An exposed β-strand edge poses a double chemical problem: its backbone needs hydrogen-bond partners in the proper register, while the aromatic side chains beside it need nonpolar cover. This site on the glycine cleavage system H protein from Chloropicon presented both, with charged residues around its rim. All structures and outcomes here were computed, and none was measured experimentally.

Target sequence: MRSKVFTRAQEVLRRVGTRGGEERRVVFTMGVTERGLEDIGEVKAVTFPGKGAEREKGEVVAEVHWEGVVDSSADEMYHSLFRYEGNGLRKLRAPFACTVLELNSKLAANPNGPEILDAEREEGGGWIVQLEARERDLEGALKEGDVLSEEAYEEAKEAEDQLGRQGDAGRLQY

Starting minibinder, 78 residues: ERRFLRYPVYRRGLDRVEPVSAEVDAYVEGGILYFKLFLPDEENSARFTGPFTRENLRVLSRFLRRRLRVDVDFDDVR

Here is the predicted structure of the unmutated complex.
Amino acid sequence: MRSKVFTRAQEVLRRVGTRGGEERRVVFTMGVTERGLEDIGEVKAVTFPGKGAEREKGEVVAEVHWEGVVDSSADEMYHSLFRYEGNGLRKLRAPFACTVLELNSKLAANPNGPEILDAEREEGGGWIVQLEARERDLEGALKEGDVLSEEAYEEAKEAEDQLGRQGDAGRLQY
Amino acid sequence: ERRFLRYPVYRRGLDRVEPVSAEVDAYVEGGILYFKLFLPDEENSARFTGPFTRENLRVLSRFLRRRLRVDVDFDDVR
């Protein structure tokens, strides 16, 4: 099984171990990709539903609380006056049924620290939440395309970039 | 004297346009655009204030696409 796989929601999953028992289970971390972090502002907090929480596919396993303010006077590359204020939650959702194990303590202590940027790196310290699931569910998600290999993820990113460039040109004609 | 504006909101994916549940409150007063958007399903929000000009609409459109992953149809800005 691949050690690093991706979701279509700009999340990266990294296997960190296996647990035995009645059925083989995989332990993995979940973080946000570099592309996914471009979608949010300053990270104010990370939260999760608590250790031992059982999650069905699509249920929230962690939230990144963010805020972002851009004031044109603070950035000389803008040629007009404006103020933009954004805030929200980036919700990380279970890619398949899983059990929540823990929140990354470094991010809990310093949520806007640089480590959140490194979830895709080989040594990885930017993960947000650790999860446990049946290995067959992860393998099934890979076969069904619910999670992507790194190669498939890069192809999807390039395709999305192409569509974005076309959309930008059309809308900026106002 | 406030001039309220309507803005259709959508999200363009790889091969389709998807509906987005959005609450938009936008108006122009004294030549200034006051724009607020809330995405209740995602609990994301944005506010934008600045002169009502094409350049600022381009800036706003860019922030909405980059930060909230939505497109807004500014054809109804007039």
């Amino acid at each position: 099984m691949r050690s690093k796989v991706f979701t279509r929601a700009q999340e990266v999953l990294r296997r960190v171990g296996t647990r035995g028992g009645e059925e083989r289970r995989v332990v993995f971390t979940m973080g946000v990709t570099e592309r996914g972090l471009e979608d949010i502002g300053e990270v104010k907090a990370v939260t999760f539903p608590g250790k031992g929480a059982e999650r069905e596919k699509g249920e929230v396993v962690a939230e990144v609380h963010w805020e972002g303010v851009v004031d044109s006077s603070a950035d000389e590359m803008y040629h007009s006056l404006f103020r933009y204020e954004g805030n929200g939650l980036r919700k990380l959702r279970a890619p398949f049924a899983c059990t929540v194990l823990e929140l990354n303590s470094k991010l809990a202590a310093n949520p806007n620290g640089p480590e959140i940027l490194d979830a895709e790196r080989e040594e990885g310290g930017g993960w947000i939440v650790q999860l446990e699931a049946r290995e067959r569910d992860l393998e099934g998600a890979l076969k069904e395309g619910d999670v992507l290999s790194e190669e498939a993820y890069e192809e999807a990113k390039e395709a999305e970039d192409q569509l974005g460039r076309q959309g930008d040109a059309g809308r900026l004609q106002y | 004297e406030r001039r309220f504006l309507r803005y259709p909101v959508y999200r363009r994916g790889l091969d389709r346009v998807e509906p987005v549940s959005a609450e938009v409150d936008a108006y122009v007063e004294g030549g200034i655009l006051y724009f607020k958007l809330f995405l209740p399903d995602e609990e994301n929000s944005a506010r934008f204030t600045g002169p009502f000009t094409r350049e600022n609409l381009r800036v706003l459109s860019r922030f909405l696409r980059r930060r909230l992953r939505v497109d807004v149809d500014f054809d109804d800005v007039r």

In the starting model, binder Ser45, Arg47 and Thr49 paired backbone to backbone with target Asn87, Glu85 and Arg83. Binder Phe48 and an adjoining helix covered target Phe82 and Tyr84. Each variant was built on, and compared with, the best binder so far, called the parent sequence.

Asp41Glu scored below the parent sequence. The aspartate, in a binder loop, had only grazed target Lys91. Glutamate kept the charge and added a methylene, but the variant could not be placed reliably, and so slight an original contact did not explain the decline.

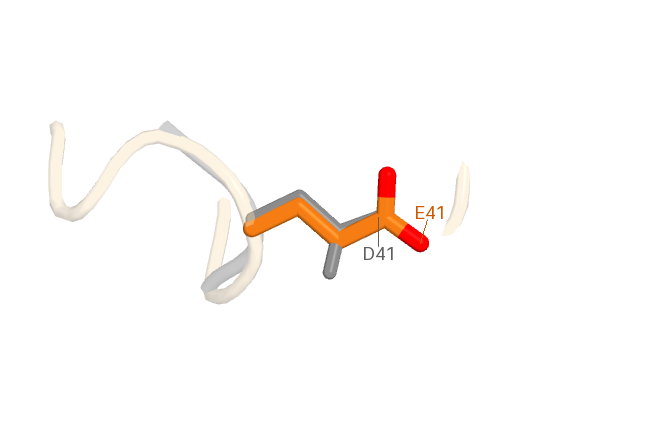
Asp41Glu overlaid on the parent pose, with the old side chain gray and the new one orange; target residues, blue in close-ups, are too distant to appear. Only one of the repeated predictions is pictured each time, with dashes for its possible hydrogen bonds; the discussion ignores those that don't recur across predictions.

With Asn44Ser/Thr49Ile, the modelled interface deteriorated sharply. Both positions lay on the binder's pairing strand, where Asn44 had rested against target Gly88 and hydrogen-bonded to the Leu89 backbone, and Thr49 had paired with target Arg83. No dependable arrangement emerged. Serine may have been too short to keep the asparagine's bond, although the two effects were not separated.

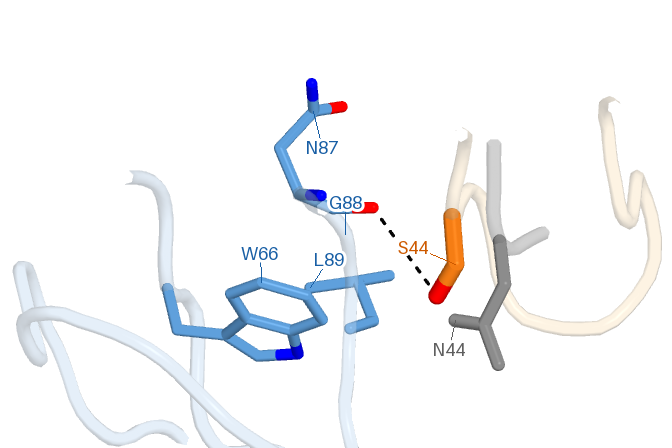
Asn44Ser beside target Trp66, Asn87, Gly88 and Leu89.

Glu43Gly ranked far lower. This strand glutamate had lain against target Leu89 and formed a salt bridge with Lys91. Glycine offers neither interaction and makes a strand more flexible, any of which could explain why the model found no convincing placement.

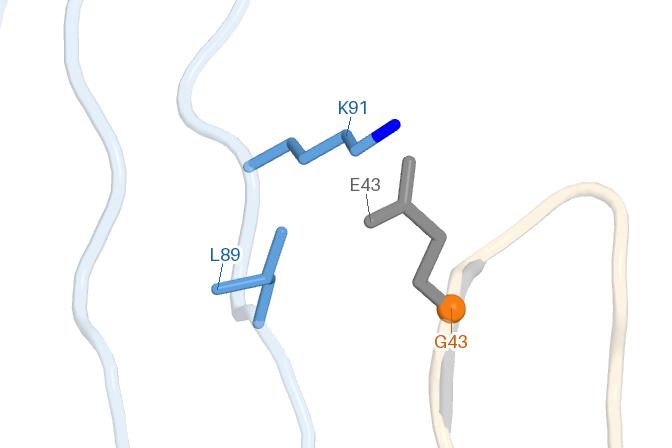
Glu43Gly superimposed on the parent pose, with target Leu89 and Lys91.

The helix replacement Asn56Ser was less likely to bind, by the model. Asparagine had hydrogen-bonded to target Ser80. Serine is also polar but has less reach, a plausible cause that the variant's uncertain position left unconfirmed.

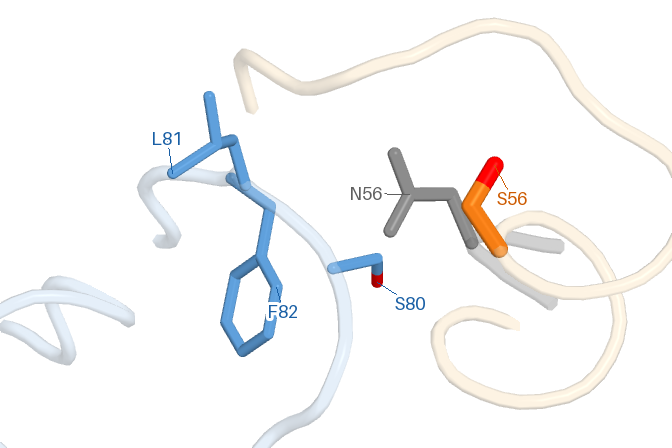
Asn56Ser laid onto the parent pose near target Ser80, Leu81 and Phe82.

Thr49Asp scored far below the parent sequence. Threonine had bonded to target Arg83 through the backbone, and the new complex was poorly defined. An aspartate opposite an arginine might look attractive, but it favors β structure much less than threonine does, so it may have undermined the pairing itself.

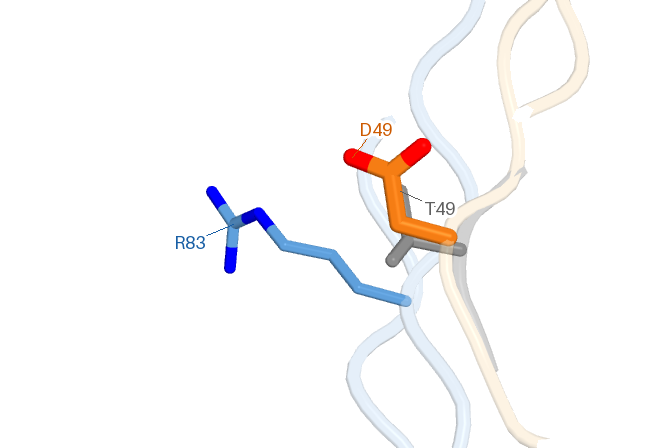
Thr49Asp overlaid on the parent pose beside target Arg83.

Tyr10Gln/Phe63Leu/Asp75Ile ranked higher and became the parent sequence. On the binder helix, Leu63 covered the same target residues as phenylalanine had, Val70, Phe82 and Tyr84, so that patch did not require an aromatic partner here. Strand position 10 had no persistent target contact before or after, while loop position 75 gained a glancing one with target Gln173. Binder Glu42 gained hydrogen bonds to the backbone of target Leu89 and Lys91, as binder Asn44 and Ser45 lost side-chain bonds. No single replacement could be credited.

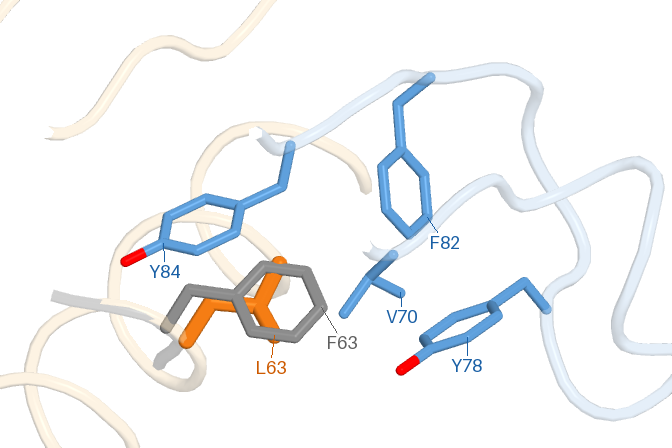
Phe63Leu among target Val70, Tyr78, Phe82 and Tyr84.

Asn44Asp/Arg47Val/Phe48Tyr made binding much less likely, by the model. On the pairing strand, Asn44 had made only light contacts, Arg47 had both paired and formed a salt bridge with target Glu85, and Phe48 had covered target Phe82 and Tyr84. The variant had no trustworthy pose. A new negative charge, the loss of the salt bridge or a hydroxyl in a nonpolar patch could each have contributed.

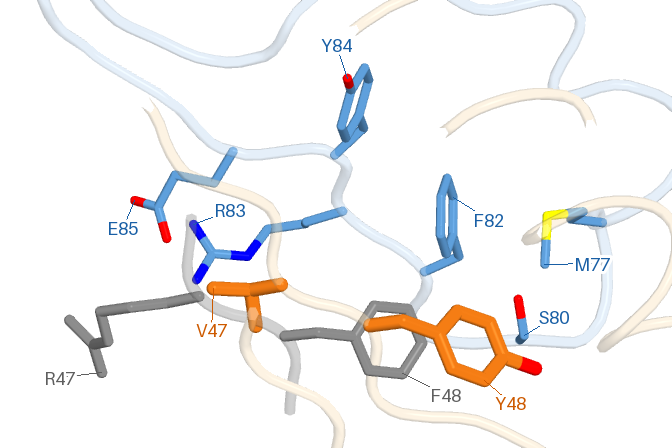
Phe48Tyr and Arg47Val with target Phe82, Arg83, Tyr84 and Glu85.

Asn44Ser/Arg67Gln ranked far lower than its parent. Binder Asn44 had brushed target Trp66 and Asn87 through Leu89, while Arg67, on the helix, had leaned on target Tyr84. The new contacts could not be established. Both variants carrying Ser44 had now fallen steeply, which cast suspicion on that serine without isolating it.

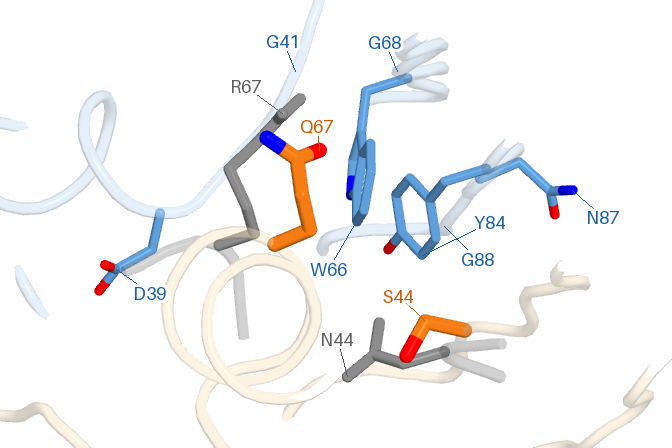
Arg67Gln and Asn44Ser near target Asp39, Trp66, Tyr84 and Asn87.

With Gly13Glu/Val59Ile, the modelled interface improved, and both replacements were carried forward. Gly13, on the binder's first strand, had scarcely reached target Glu160; Glu13 lay against target Arg8 and hydrogen-bonded to the Ala9 backbone. On the helix, Ile59 kept valine's contacts with target Tyr78 and Phe82. Binder Arg12 met target Glu160, and binder Asn44 and Ser45 regained their bonds, while Glu42 lost its own and Arg54 left target Tyr174. Either the new polar anchor or fuller nonpolar packing might have accounted for the gain.

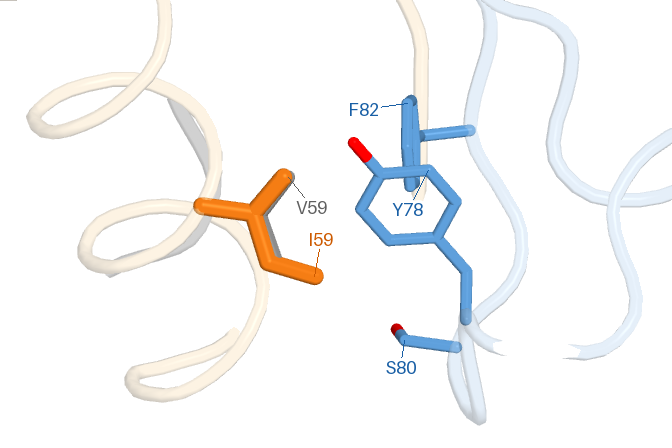
Val59Ile with target Tyr78, Ser80 and Phe82, the earlier binder overlaid on the new pose.

Leu14Phe scored about level with the parent sequence and was not kept. The loop leucine had nestled against target Arg8, Tyr153, Ala156 and Lys157, and phenylalanine also reached Leu148 and Glu160. However, binder Glu13 lost its hydrogen bond, and its neighbors Arg12 and Asp15 lost packing. The larger ring apparently traded one set of contacts for another.

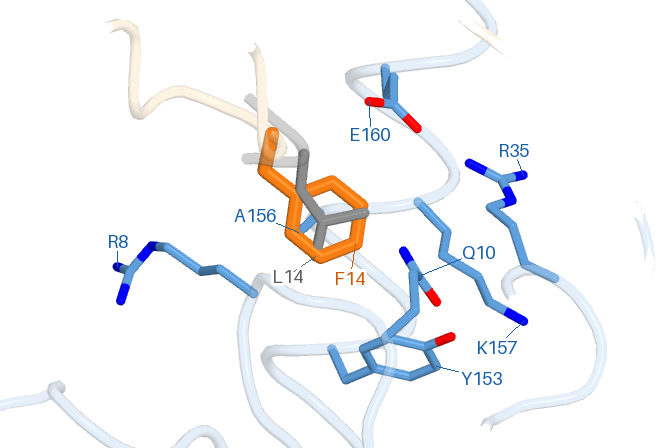
Leu14Phe amid target Arg8, Tyr153, Ala156, Lys157 and Glu160.

For Leu14Pro/Asn44Gln/Arg62Glu, the modelled interface deteriorated. Pro14 kept none of leucine's packing, and Gln44 only skimmed the target where asparagine had bonded to the Leu89 backbone. Helix position 62 had no lasting contact with either charge. The binder shifted, and its Arg12 and Glu13 lost their contacts too, consistent with proline disturbing that segment, though the other replacements may have shared responsibility.

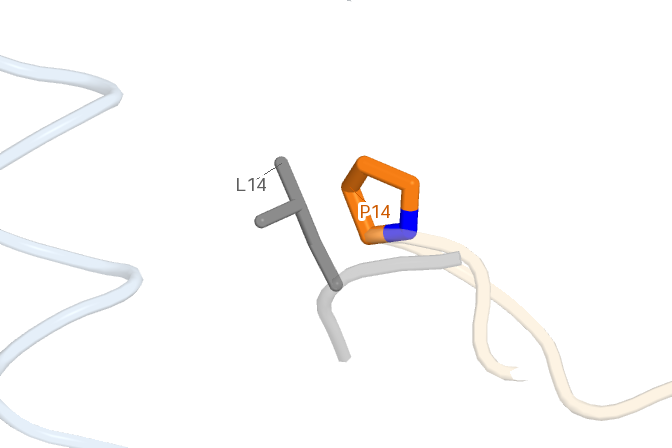
Leu14Pro with the earlier binder overlaid on the new pose and no target residue near enough to draw.

Glu42Lys/Asp71Glu ranked lower. Loop residue Glu42 had lightly touched target Leu89 and Lys91, whereas lysine made no consistent contact; strand position 71 made none in either form. Binder Asp41 lost its backbone bond to target Lys91, and binder Glu13 let go of target Arg8 and Ala9, despite some packing gained elsewhere. Repulsion between the new lysine and target Lys91 was one possible cause.

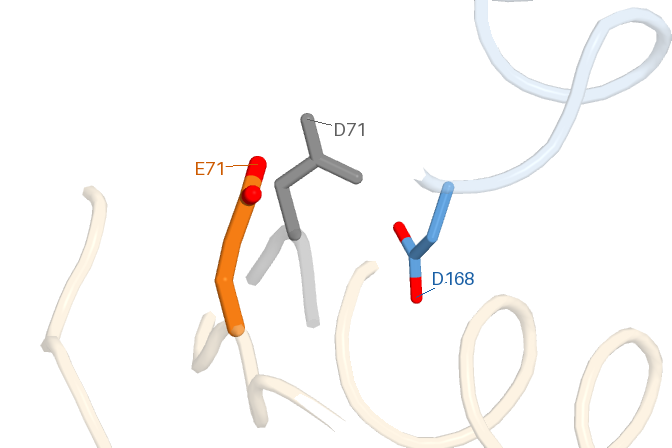
Asp71Glu near target Asp168.

Glu13Gln/Asn56Tyr scored below the parent sequence. Gln13 preserved the contact with target Arg8 and the bond to Ala9. Tyr56 settled against target Phe82 but gave up asparagine's hydrogen bonds to Ser80 and the Leu81 backbone. Bonding along the binder strand also changed: Glu42 paired with target Leu89, Asn44 switched to target Tyr84, and Ser45 lost target Asn87. These changes pointed more toward the tyrosine, without proving it responsible.

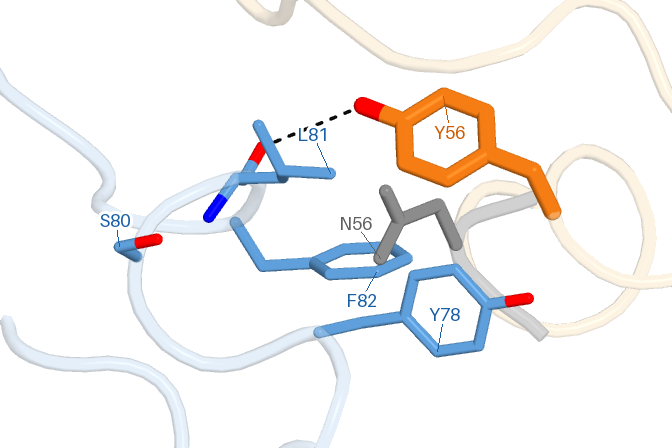
Asn56Tyr beside target Tyr78, Ser80, Leu81 and Phe82.

By the model, Ile59Val/Arg62Glu/Leu63Phe was far less likely to bind. On the parent helix, Ile59 had contacted target Tyr78 and Phe82, Leu63 had met target Tyr84, and Arg62 had lacked a steady partner. The variant could not be positioned with confidence. Val59 and Phe63 had both been accommodated in the starting design, so the charge reversal was a suspect, but undoing parts of earlier gains may also have mattered.

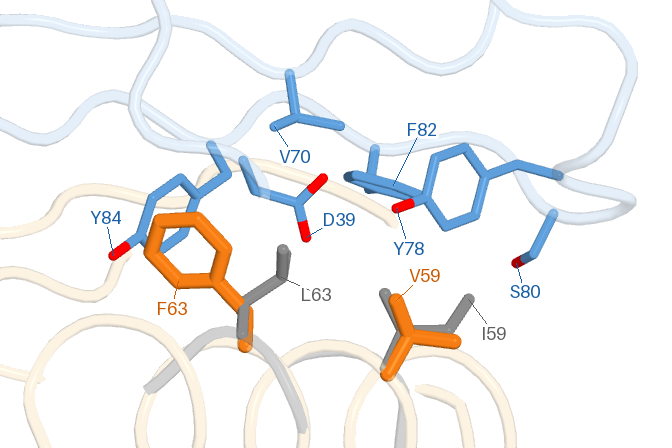
Ile59Val and Leu63Phe laid onto the parent pose, with target Val70, Tyr78, Phe82 and Tyr84.

Tyr7Arg/Leu57Ala/Asp73Leu fell far lower in rank. Loop residue Tyr7 had made no regular contact, but Leu57 on the helix had touched target Leu172, and Asp73 in another loop had formed a salt bridge with target Arg171. No credible complex resulted. Trimming the leucine and removing the charge may together have released the target's C-terminal segment.

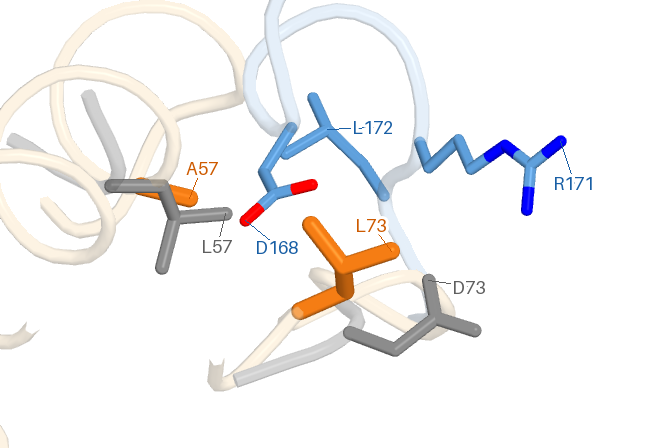
Asp73Leu and Leu57Ala superimposed on the parent pose near target Asp168, Arg171 and Leu172.

Arg67Gln scored above the parent sequence and was retained. In this parent, the helix arginine had rested against target Asp39 and Ile40. Glutamine kept those contacts, added target Trp66 and Tyr84, and hydrogen-bonded to Tyr84 and the Asp39 backbone. Binder Arg58 and Asp76 also gained contacts with target Asp168 and Gln173, respectively. A shorter, neutral amide that both donates and accepts hydrogen bonds seemed to suit this partly aromatic niche. The result further implicated serine in the decline of Asn44Ser/Arg67Gln, although the parents differed.

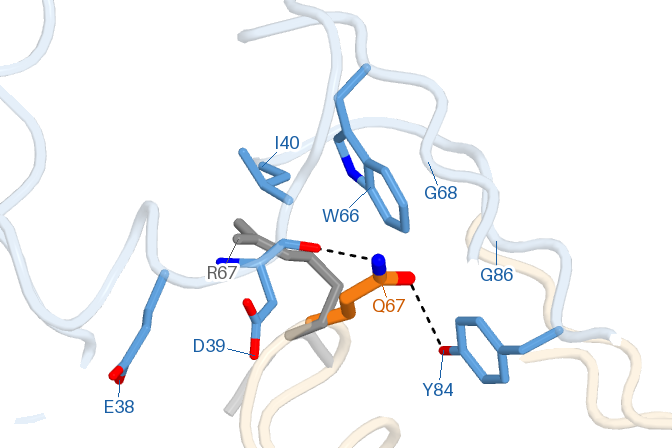
Arg67Gln among target Asp39, Ile40, Trp66 and Tyr84.

That variant was the best overall. It carried Tyr10Gln/Gly13Glu/Val59Ile/Phe63Leu/Arg67Gln/Asp75Ile, ranked far higher than the starting design and had a confidently predicted interface.

Final sequence: ERRFLRYPVQRRELDRVEPVSAEVDAYVEGGILYFKLFLPDEENSARFTGPFTRENLRILSRLLRRQLRVDVDFIDVR

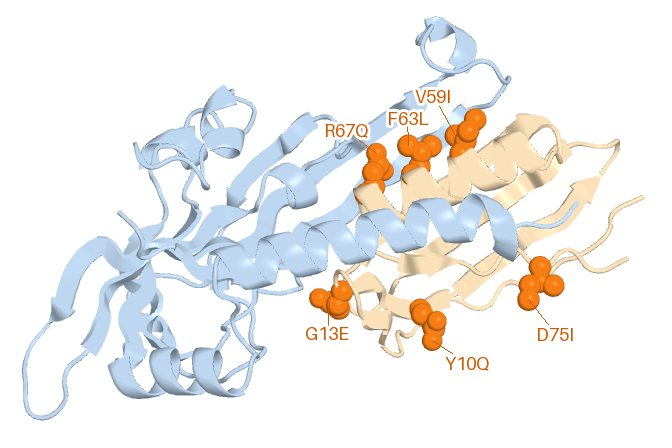
The final complex, with the target pale blue, the binder pale orange and side chains differing from the start as orange spheres.

Taken together, the predictions favored a binder strand paired through positions 45, 47 and 49 with target Asn87, Glu85 and Arg83. That strand carried Glu43 and Arg47 for salt bridges to target Lys91 and Glu85, Asn44 for the target's Leu89 backbone, and a strand-forming threonine at 49. Nonpolar binder Phe48, Ile59, Leu60, Leu63 and Leu64 covered the patch around target Phe82 and Tyr84, bordered by hydrogen-bonding amides at binder positions 56 and 67. Only Gln67 had its benefit shown in isolation. Farther out, the preferred design held target Arg8 and Ala9 with Glu13, the target helix around Tyr153 with Leu14, and target Leu172 and Arg171 with Leu57 and Asp73.

The predictions disfavored glycine at binder position 43, aspartate at 49, serine at 56 and glutamate at 41, and gave no reward for extra bulk at 14. On the less direct evidence of combined replacements, they also argued against replacing Asn44, stripping salt bridges, or introducing proline at 14, lysine at 42, tyrosine at 56 or glutamate at 62.